# Fitting a nanobody to a Kindlin_2_N domain-containing protein

The surface covered by the binder comprised a helix bearing both hydrophobic and charged side chains, the loops on either side of it, and a phenylalanine-rich C-terminal segment. It belonged to a Kindlin_2_N domain-containing protein, and the binder was a nanobody (VHH) of 116 residues.

Target sequence: MAHLVENGIINDGSWQISILVTDLNIQRHLFVTGTLHIGGLMLRLVDDIDVTRDWSDHALWWPEKRRWLTHTRSTLDQIGITANCNLEFTPQHKLAKFVFFFHTDFFL

Starting nanobody: QLQLVESGGGLVQAGGSLRLSCTASGSTYFMGWFRQGPGKEREFVAVIFIRRGRTYYVDSVKGRFTISRDNAKNTLYLQMNSLKSEDTAVYYCAAIPVDFTDTAYWGKGTRVTVSS

Structure prediction before any mutation:
């Protein structure tokens, strides 16, 4: 318990990523590694939020790069996401609809 | 390698019920049912996050299908009530192991045929 509040960083190479869930206006922090895929990050986030809501129109947005993270099989390392990055989990309804992460392409 | 074995499919008349089962060979954090109807792409049916039990369903099955899990048996269920001909499909179990590598594993599927 004491080591969990030490500084939020684990020496196994994991770090804390910050994601704003815009529809709920809440900030979530998840421990991740660079080998985690975007699809996996979204699943972990949905599990962490733990509310009854249809997330099928949501995707990750990287405001500083003005970039939607639509390649769900790309890893955080491959995209270049680090602990300094602030991401948003937000509806992509103003663009072509992103197929929800339960789609079979995410699982392949 | 996580292995998934489905069972419980069969022929049933419209309005009837079936219960599908899927047994996983290891620990999972996310499991679900997908289906592929004749001439169609595989589609999401229902999913469950194992840690907290949160479930999500495609709209066309809400109120008719219930996903559940028996943690002791490492088995996922899909209770299908009020079946319609549109539910005819091969039903696949999918799961992601607890390692969170986002690697999904699939069962071989179990056929459900709903006759008019």
């Amino acid at each position: 318990m004491a080591h969990l509040v030490e500084n939020g960083i684990i020496n196994d190479g994991s770090w804390q990523i910050s994601i704003l869930v815009t529809d709920l206006n809440i900030q979530r922090h998840l421990f991740v590694t660079g080998t985690l895929h975007i699809g996996g990050l979204m699943l972990r986030l949905v599990d962490d939020i733990d509310v009854t809501r249809d997330w099928s129109d949501h995707a990750l947005w990287w405001p500083e790069k003005r970039r939607w993270l639509t390649h769900t099989r790309s890893t955080l390392d491959q995209i270049g996401i680090t602990a300094n990055c602030n991401l948003e989990f937000t509806p992509q309804h103003k663009l072509a609809k992103f197929v929800f992460f339960f789609h079979t392409d995410f699982f392949l | 390698q996580l292995q998934l074995v489905e069972s419980g499919g069969g022929l049933v008349q419209a309005g009837g019920s079936l219960r599908l089962s899927c047994t996983a060979s290891g620990s999972t954090y996310f499991m679900g049912w997908f289906r592929q109807g004749p001439g169609k792409e595989r589609e999401f049916v229902a999913v469950i996050f194992i840690r907290r039990g949160r479930t999500y369903y495609v709209d066309s099955v809400k109120g008719r299908f219930t996903i559940s899990r028996d943690n002791a048996k490492n088995t996922l269920y899909l209770q299908m009530n009020s079946l319609k001909s549109e539910d005819t499909a091969v039903y696949y179990c999918a799961a992601i192991p607890v390692d969170f590598t986002d690697t999904a594993y699939w069962g071989k599927g179990t056929r459900v045929t709903v006759s008019s």

All structures and all shifts in binding were computed, and none was checked by experiment. Residues were numbered sequentially along each chain, not by an antibody convention. Each candidate was made from, and compared with, the best design so far, called the parent.

## The target helix and its flanking loops

There was reason to expect that p.Phe49Val made binding much weaker. In the parent, binder Phe49 lay across Leu43, Val46 and Asp47 of the target helix. The candidate could not be placed reliably on the target, but valine was probably too short to cover the same patch. The parent was retained.

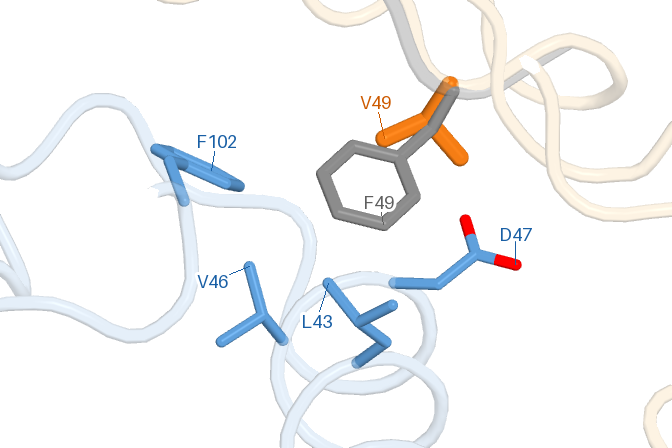
The p.Phe49Val candidate is overlaid on the parent's pose, with the old side chain gray, the new one orange, and target Leu43, Val46, Asp47 and Phe102 blue. Here and below, any dashes link polar atoms that lie close in one sampled model; the text goes by what most predictions agree on, which may be fewer bonds.

Predicted affinity after p.Arg52Ser stood below that of the parent. Binder Arg52 had hydrogen-bonded to the backbone of target Asp47 and Asp48 and rested against Asp50. The candidate's pose was uncertain, although serine plausibly lacked the reach to meet this end of the helix. Arginine was kept.

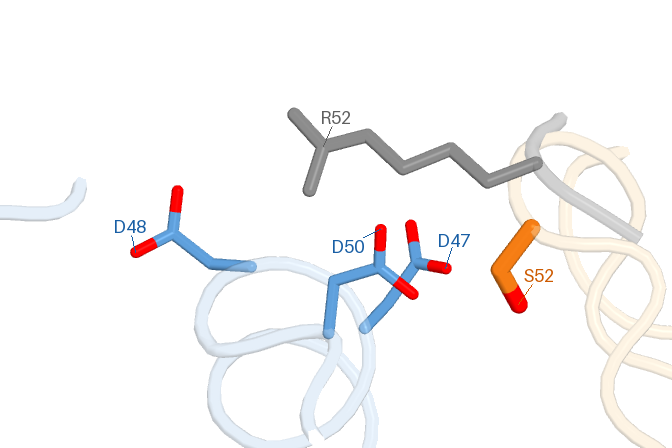
The site of p.Arg52Ser is shown with target Asp47, Asp48 and Asp50.

The computed effect of p.Asp102Asn on binding, judged against the parent, was an improvement. Aspartate had only grazed target His37 and Gly40, and asparagine did no more than brush His37 and Phe106. Elsewhere, binder Tyr29 gained packing and a hydrogen bond with target Asp47. That contact, or the removal of a negative charge facing an acidic target, may have helped. This candidate became the parent.

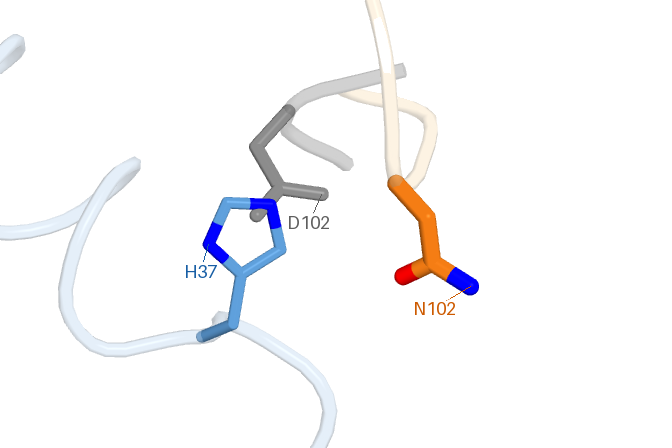
The edit p.Asp102Asn is shown near target His37, with the earlier binder overlaid on the new pose.

The p.Tyr29Phe candidate's modelled engagement with the target likely intensified. Removing the hydroxyl cost the hydrogen bond to target Asp47, but the ring now lay against Leu43 and Arg44 as well as Asp47. Broader packing along the helix apparently outweighed a polar bond for which water could compete. The edit was carried forward.

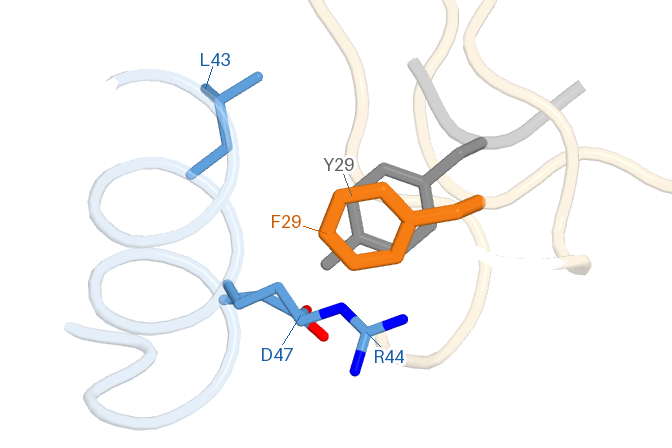
The site of p.Tyr29Phe is shown with target Leu43, Arg44 and Asp47.

For p.Phe30Leu + p.Phe100Asn, the prediction was an improvement in binding over the parent. Binder Phe30 had contacted target Leu43, Phe102 and Phe107, whereas leucine met Leu43 and Phe106. Binder Phe100 had leaned on target Leu36 and Arg44, but asparagine found no lasting partner, and binder Arg42 also parted from target Thr104. These contacts did not readily explain the gain, and neither edit could be credited alone. Both passed into the new parent.

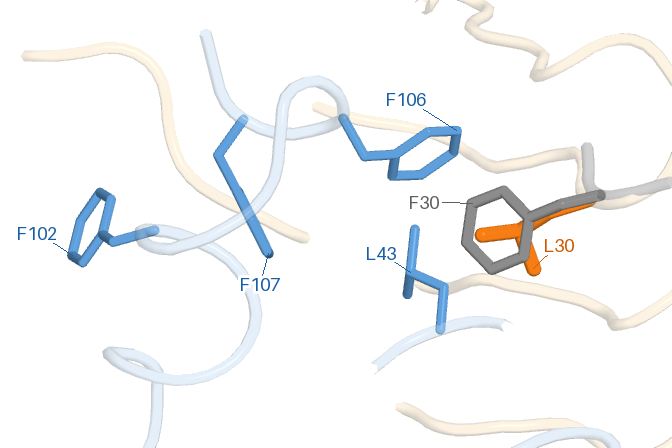
The edit p.Phe30Leu is shown with target Leu43, Phe102, Phe106 and Phe107.

In terms of predicted binding, p.Asn102Lys presumably made the binder inferior to the parent. By this stage, binder Asn102 was hydrogen-bonded to the backbone of target Thr35 and His37 and nestled against Leu36 and His37. Lysine held none of these contacts, although binder Ala94 newly reached target Phe107. A long, charged side chain seemed a poor substitute for a compact amide beside this loop, and the edit was dropped.

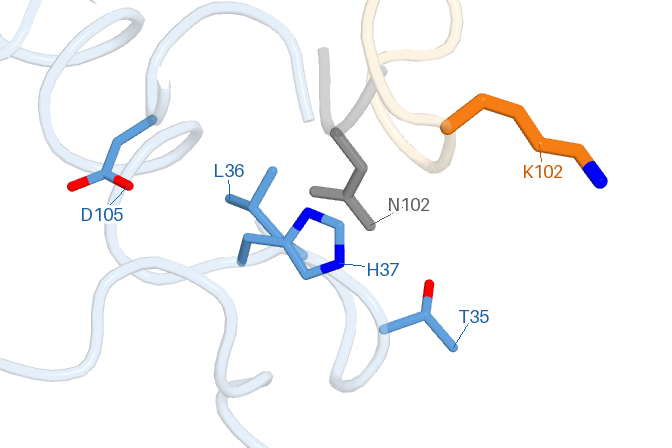
The site of p.Asn102Lys is shown with target Thr35, Leu36, His37 and Asp105.

There was reason to expect that p.Thr101Leu made binding neither stronger nor weaker. Threonine had formed a hydrogen bond with target Arg44, and leucine lay against the same residue instead. Arginine offers both a polar tip and a hydrocarbon stem, so one interaction may have replaced the other. The parent stood.

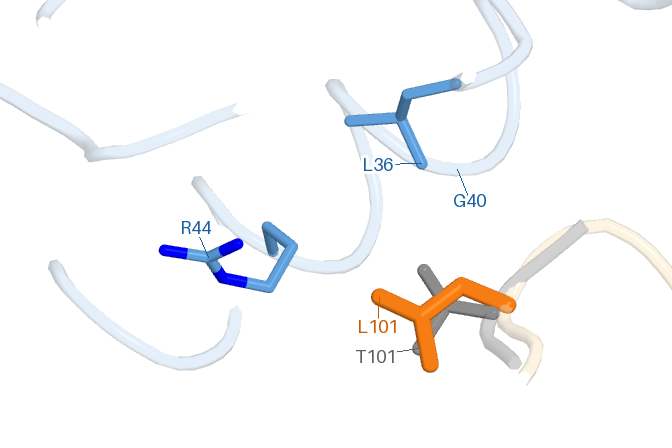
The edit p.Thr101Leu is shown with target Leu36, Gly40 and Arg44.

Computed affinity after p.Phe29Glu + p.Thr101Ser stood far below that of the parent. Serine preserved the hydrogen bond to target Arg44, but glutamate gave up the ring's contacts with Leu43, Arg44 and Asp47. The binder shifted: its Arg52 lost the backbone of target Asp47, its Ile96 left target Phe106, and its Phe34 met target Phe102. An acid in place of a ring beside target Asp47 was the likelier cause, though the edits were not separated. Both were discarded.

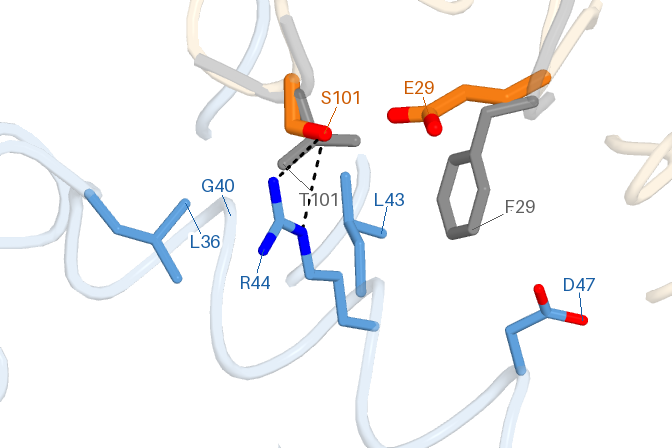
The edits p.Phe29Glu + p.Thr101Ser are shown with target Leu36, Gly40, Leu43, Arg44 and Asp47.

## The aromatic C-terminal segment and the loops

In modelled binding, p.Val47Ile presumably left the binder on par with the parent. Valine had touched target Phe106, while isoleucine touched target Phe101, and binder Leu30 lost contact with target Leu43. The extra carbon seemed to rearrange the hydrophobic packing without enhancing it, and valine stayed.

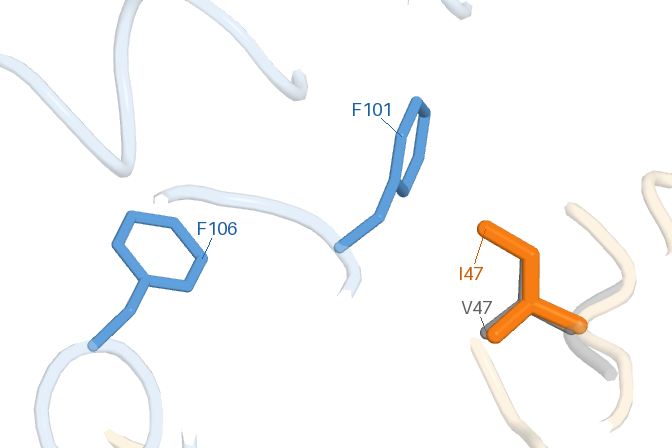
The site of p.Val47Ile is shown with target Phe101 and Phe106.

The predicted effect of p.Ile96Val on binding, judged against the parent, was neutral. The shortened side chain exchanged target Phe106 for Phe107, and binder Phe34 gained contact with target Phe102. The clustered rings apparently offered alternative partners of similar worth. The edit was not adopted.

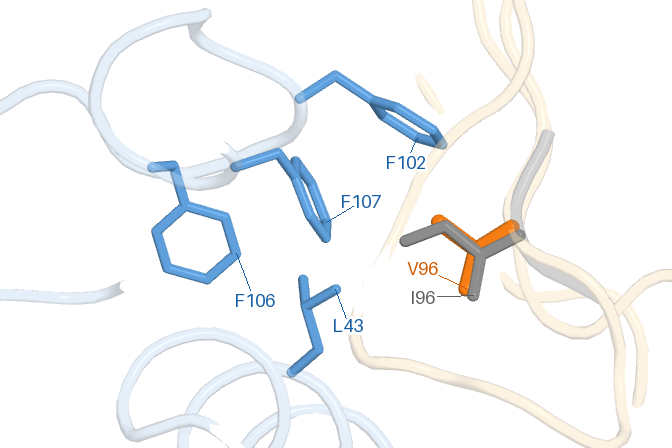
The edit p.Ile96Val is shown with target Leu43, Phe102, Phe106 and Phe107.

The p.Asn102Asp candidate's computed engagement with the target likely faded sharply. The restored aspartate still lay against target Leu36 and His37, but the hydrogen bonds to the backbone of Thr35 and His37 disappeared. A new contact between binder Ala94 and target Phe107 did not compensate. Asparagine can donate hydrogen bonds to backbone carbonyls, which the similarly shaped aspartate cannot. Together with the lysine result, this suggested a preference for a short, neutral donor, and asparagine remained.

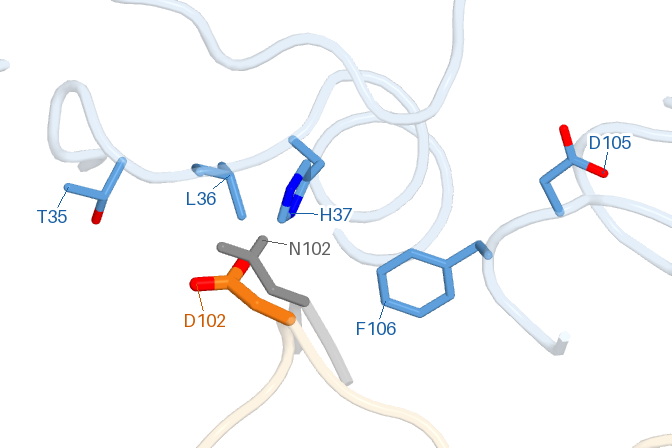
The site of p.Asn102Asp is shown with target Thr35, Leu36, His37, Asp105 and Phe106.

For p.Val47Tyr + p.Arg54Val, the prediction was a large regression in binding from the parent. Tyrosine lost valine's contact with target Phe106 and only skimmed Val46. Binder Arg54 had stretched along target Asp50, Val51 and Thr52, with a salt bridge to Asp50 and hydrogen bonds to its backbone and to Thr52. Valine kept only the packing against Asp50.

Binder Tyr56 also moved from target Val46, Val51 and Trp55 to Asp54, while binder Ala94 reached target Phe107. Disruption of the loop network was a plausible cause, but the bulky tyrosine at position 47 could have contributed. Neither edit was kept.

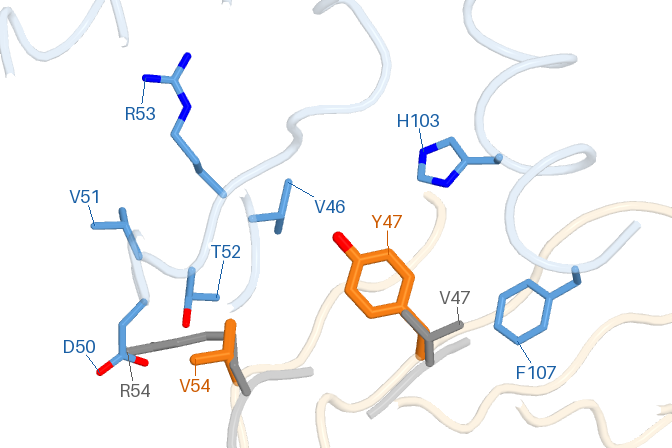
The edits p.Val47Tyr + p.Arg54Val are shown with target Val46, Asp50 to Arg53, His103 and Phe107.

## The helix face and the interface rim

In terms of expected binding, p.Met31Leu presumably made the binder equal to the parent. Methionine had made only glancing contact with target Phe106, and leucine made none that persisted, so there was probably little to lose. The parent was unchanged.

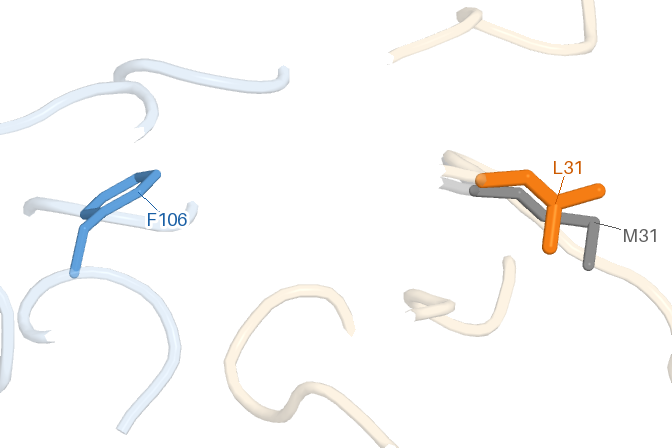
The site of p.Met31Leu is shown with target Phe106.

There was reason to expect that p.Phe29Asp + p.Ala94Val made binding much weaker. Aspartate lost the ring's packing against target Leu43, Arg44 and Asp47, while binder position 94 switched from target Phe106 to Phe107. Binder Arg52 gained a salt bridge to target Asp47, and the backbone of binder Asn102 bonded to target His37, without offsetting the loss. The resemblance to the glutamate candidate pointed to the acid at position 29, although a second edit again prevented firm attribution. The pair was set aside.

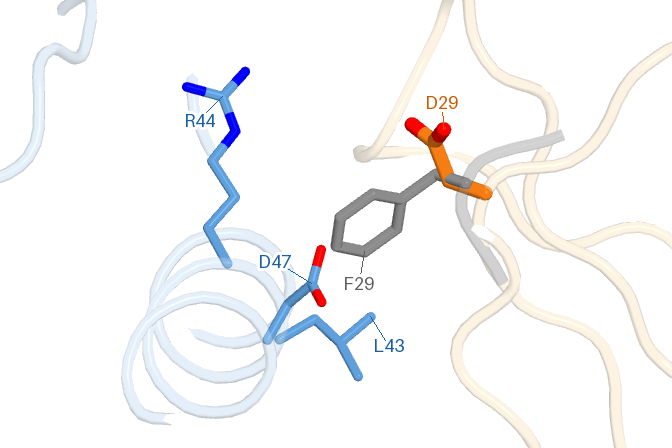
The edit p.Phe29Asp is shown with target Leu43, Arg44 and Asp47.

Predicted affinity after p.Arg52Tyr stood about level with that of the parent. Tyrosine gave up the hydrogen bonds to the backbone of target Asp47 and Asp48 but still rested against Asp50. Read alongside the serine result, this suggested that enough bulk to reach Asp50 mattered more than those bonds or the positive charge. Arginine was retained.

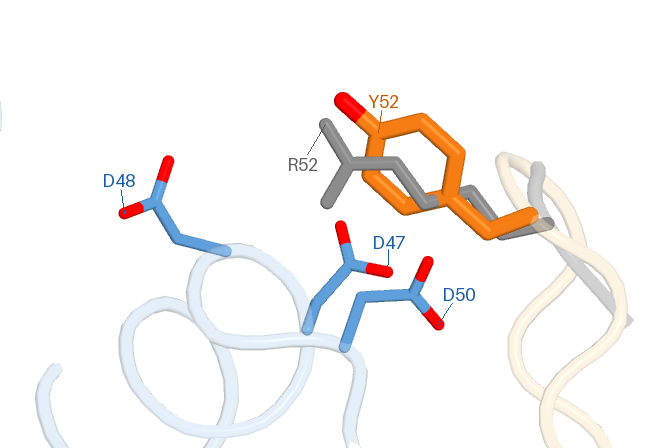
The site of p.Arg52Tyr is shown with target Asp47, Asp48 and Asp50.

The modelled effect of p.Met31Ile on binding, judged against the parent, was neutral. Like leucine, isoleucine lost the faint contact with target Phe106 and formed no stable replacement, consistent with a position that contributed little to the interface. Methionine stayed.

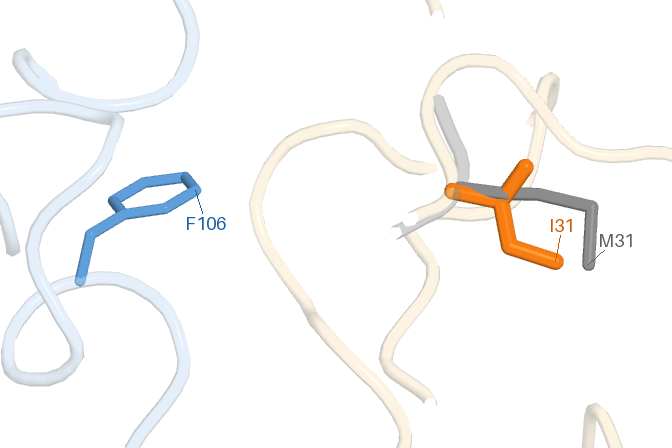
The edit p.Met31Ile is shown with target Phe106.

## The interface as a whole

The best design carried p.Tyr29Phe + p.Phe30Leu + p.Phe100Asn + p.Asp102Asn. It was predicted to bind far better than the starting nanobody, and its interface was modelled with moderate confidence.

Final nanobody: QLQLVESGGGLVQAGGSLRLSCTASGSTFLMGWFRQGPGKEREFVAVIFIRRGRTYYVDSVKGRFTISRDNAKNTLYLQMNSLKSEDTAVYYCAAIPVDNTNTAYWGKGTRVTVSS

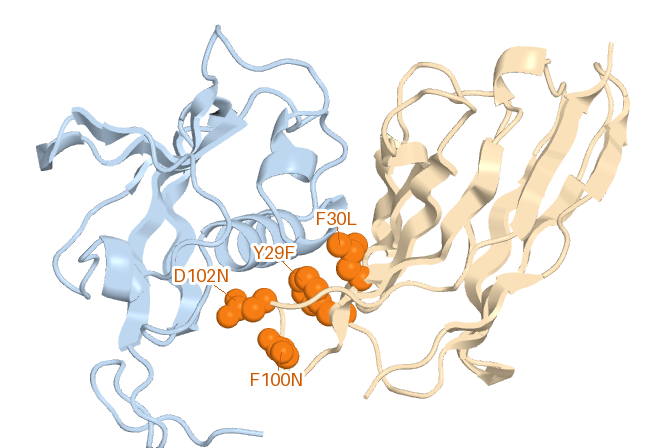
The final complex is shown with the target pale blue, the binder pale orange, and the side chains that differ from the start as orange spheres.

The predictions favored a binder that covered the target helix around Leu43 with phenylalanines at positions 29 and 49. At the flanking loops they favored specific polar contacts: binder Asn102 bonded to the backbone of target Thr35 and His37, and probably binder Arg54 and Tyr56 along target Asp50 to Trp55. Binder position 52 appeared to need a large side chain, with arginine or tyrosine serving about equally. Binder Leu30 and Asn100 were supported only as a pair.

The target's C-terminal phenylalanines were met by hydrophobic binder residues, including Phe34, Val47, Ile96 and Trp106. Aliphatic substitutions at binder positions 31, 47, 96 and 101 made little predicted difference. The edits to avoid were a small side chain at 49 or 52 and either charge at 102. On the less certain evidence of paired edits, the predictions also disfavored an acid at 29 and the combination of tyrosine at 47 with valine at 54.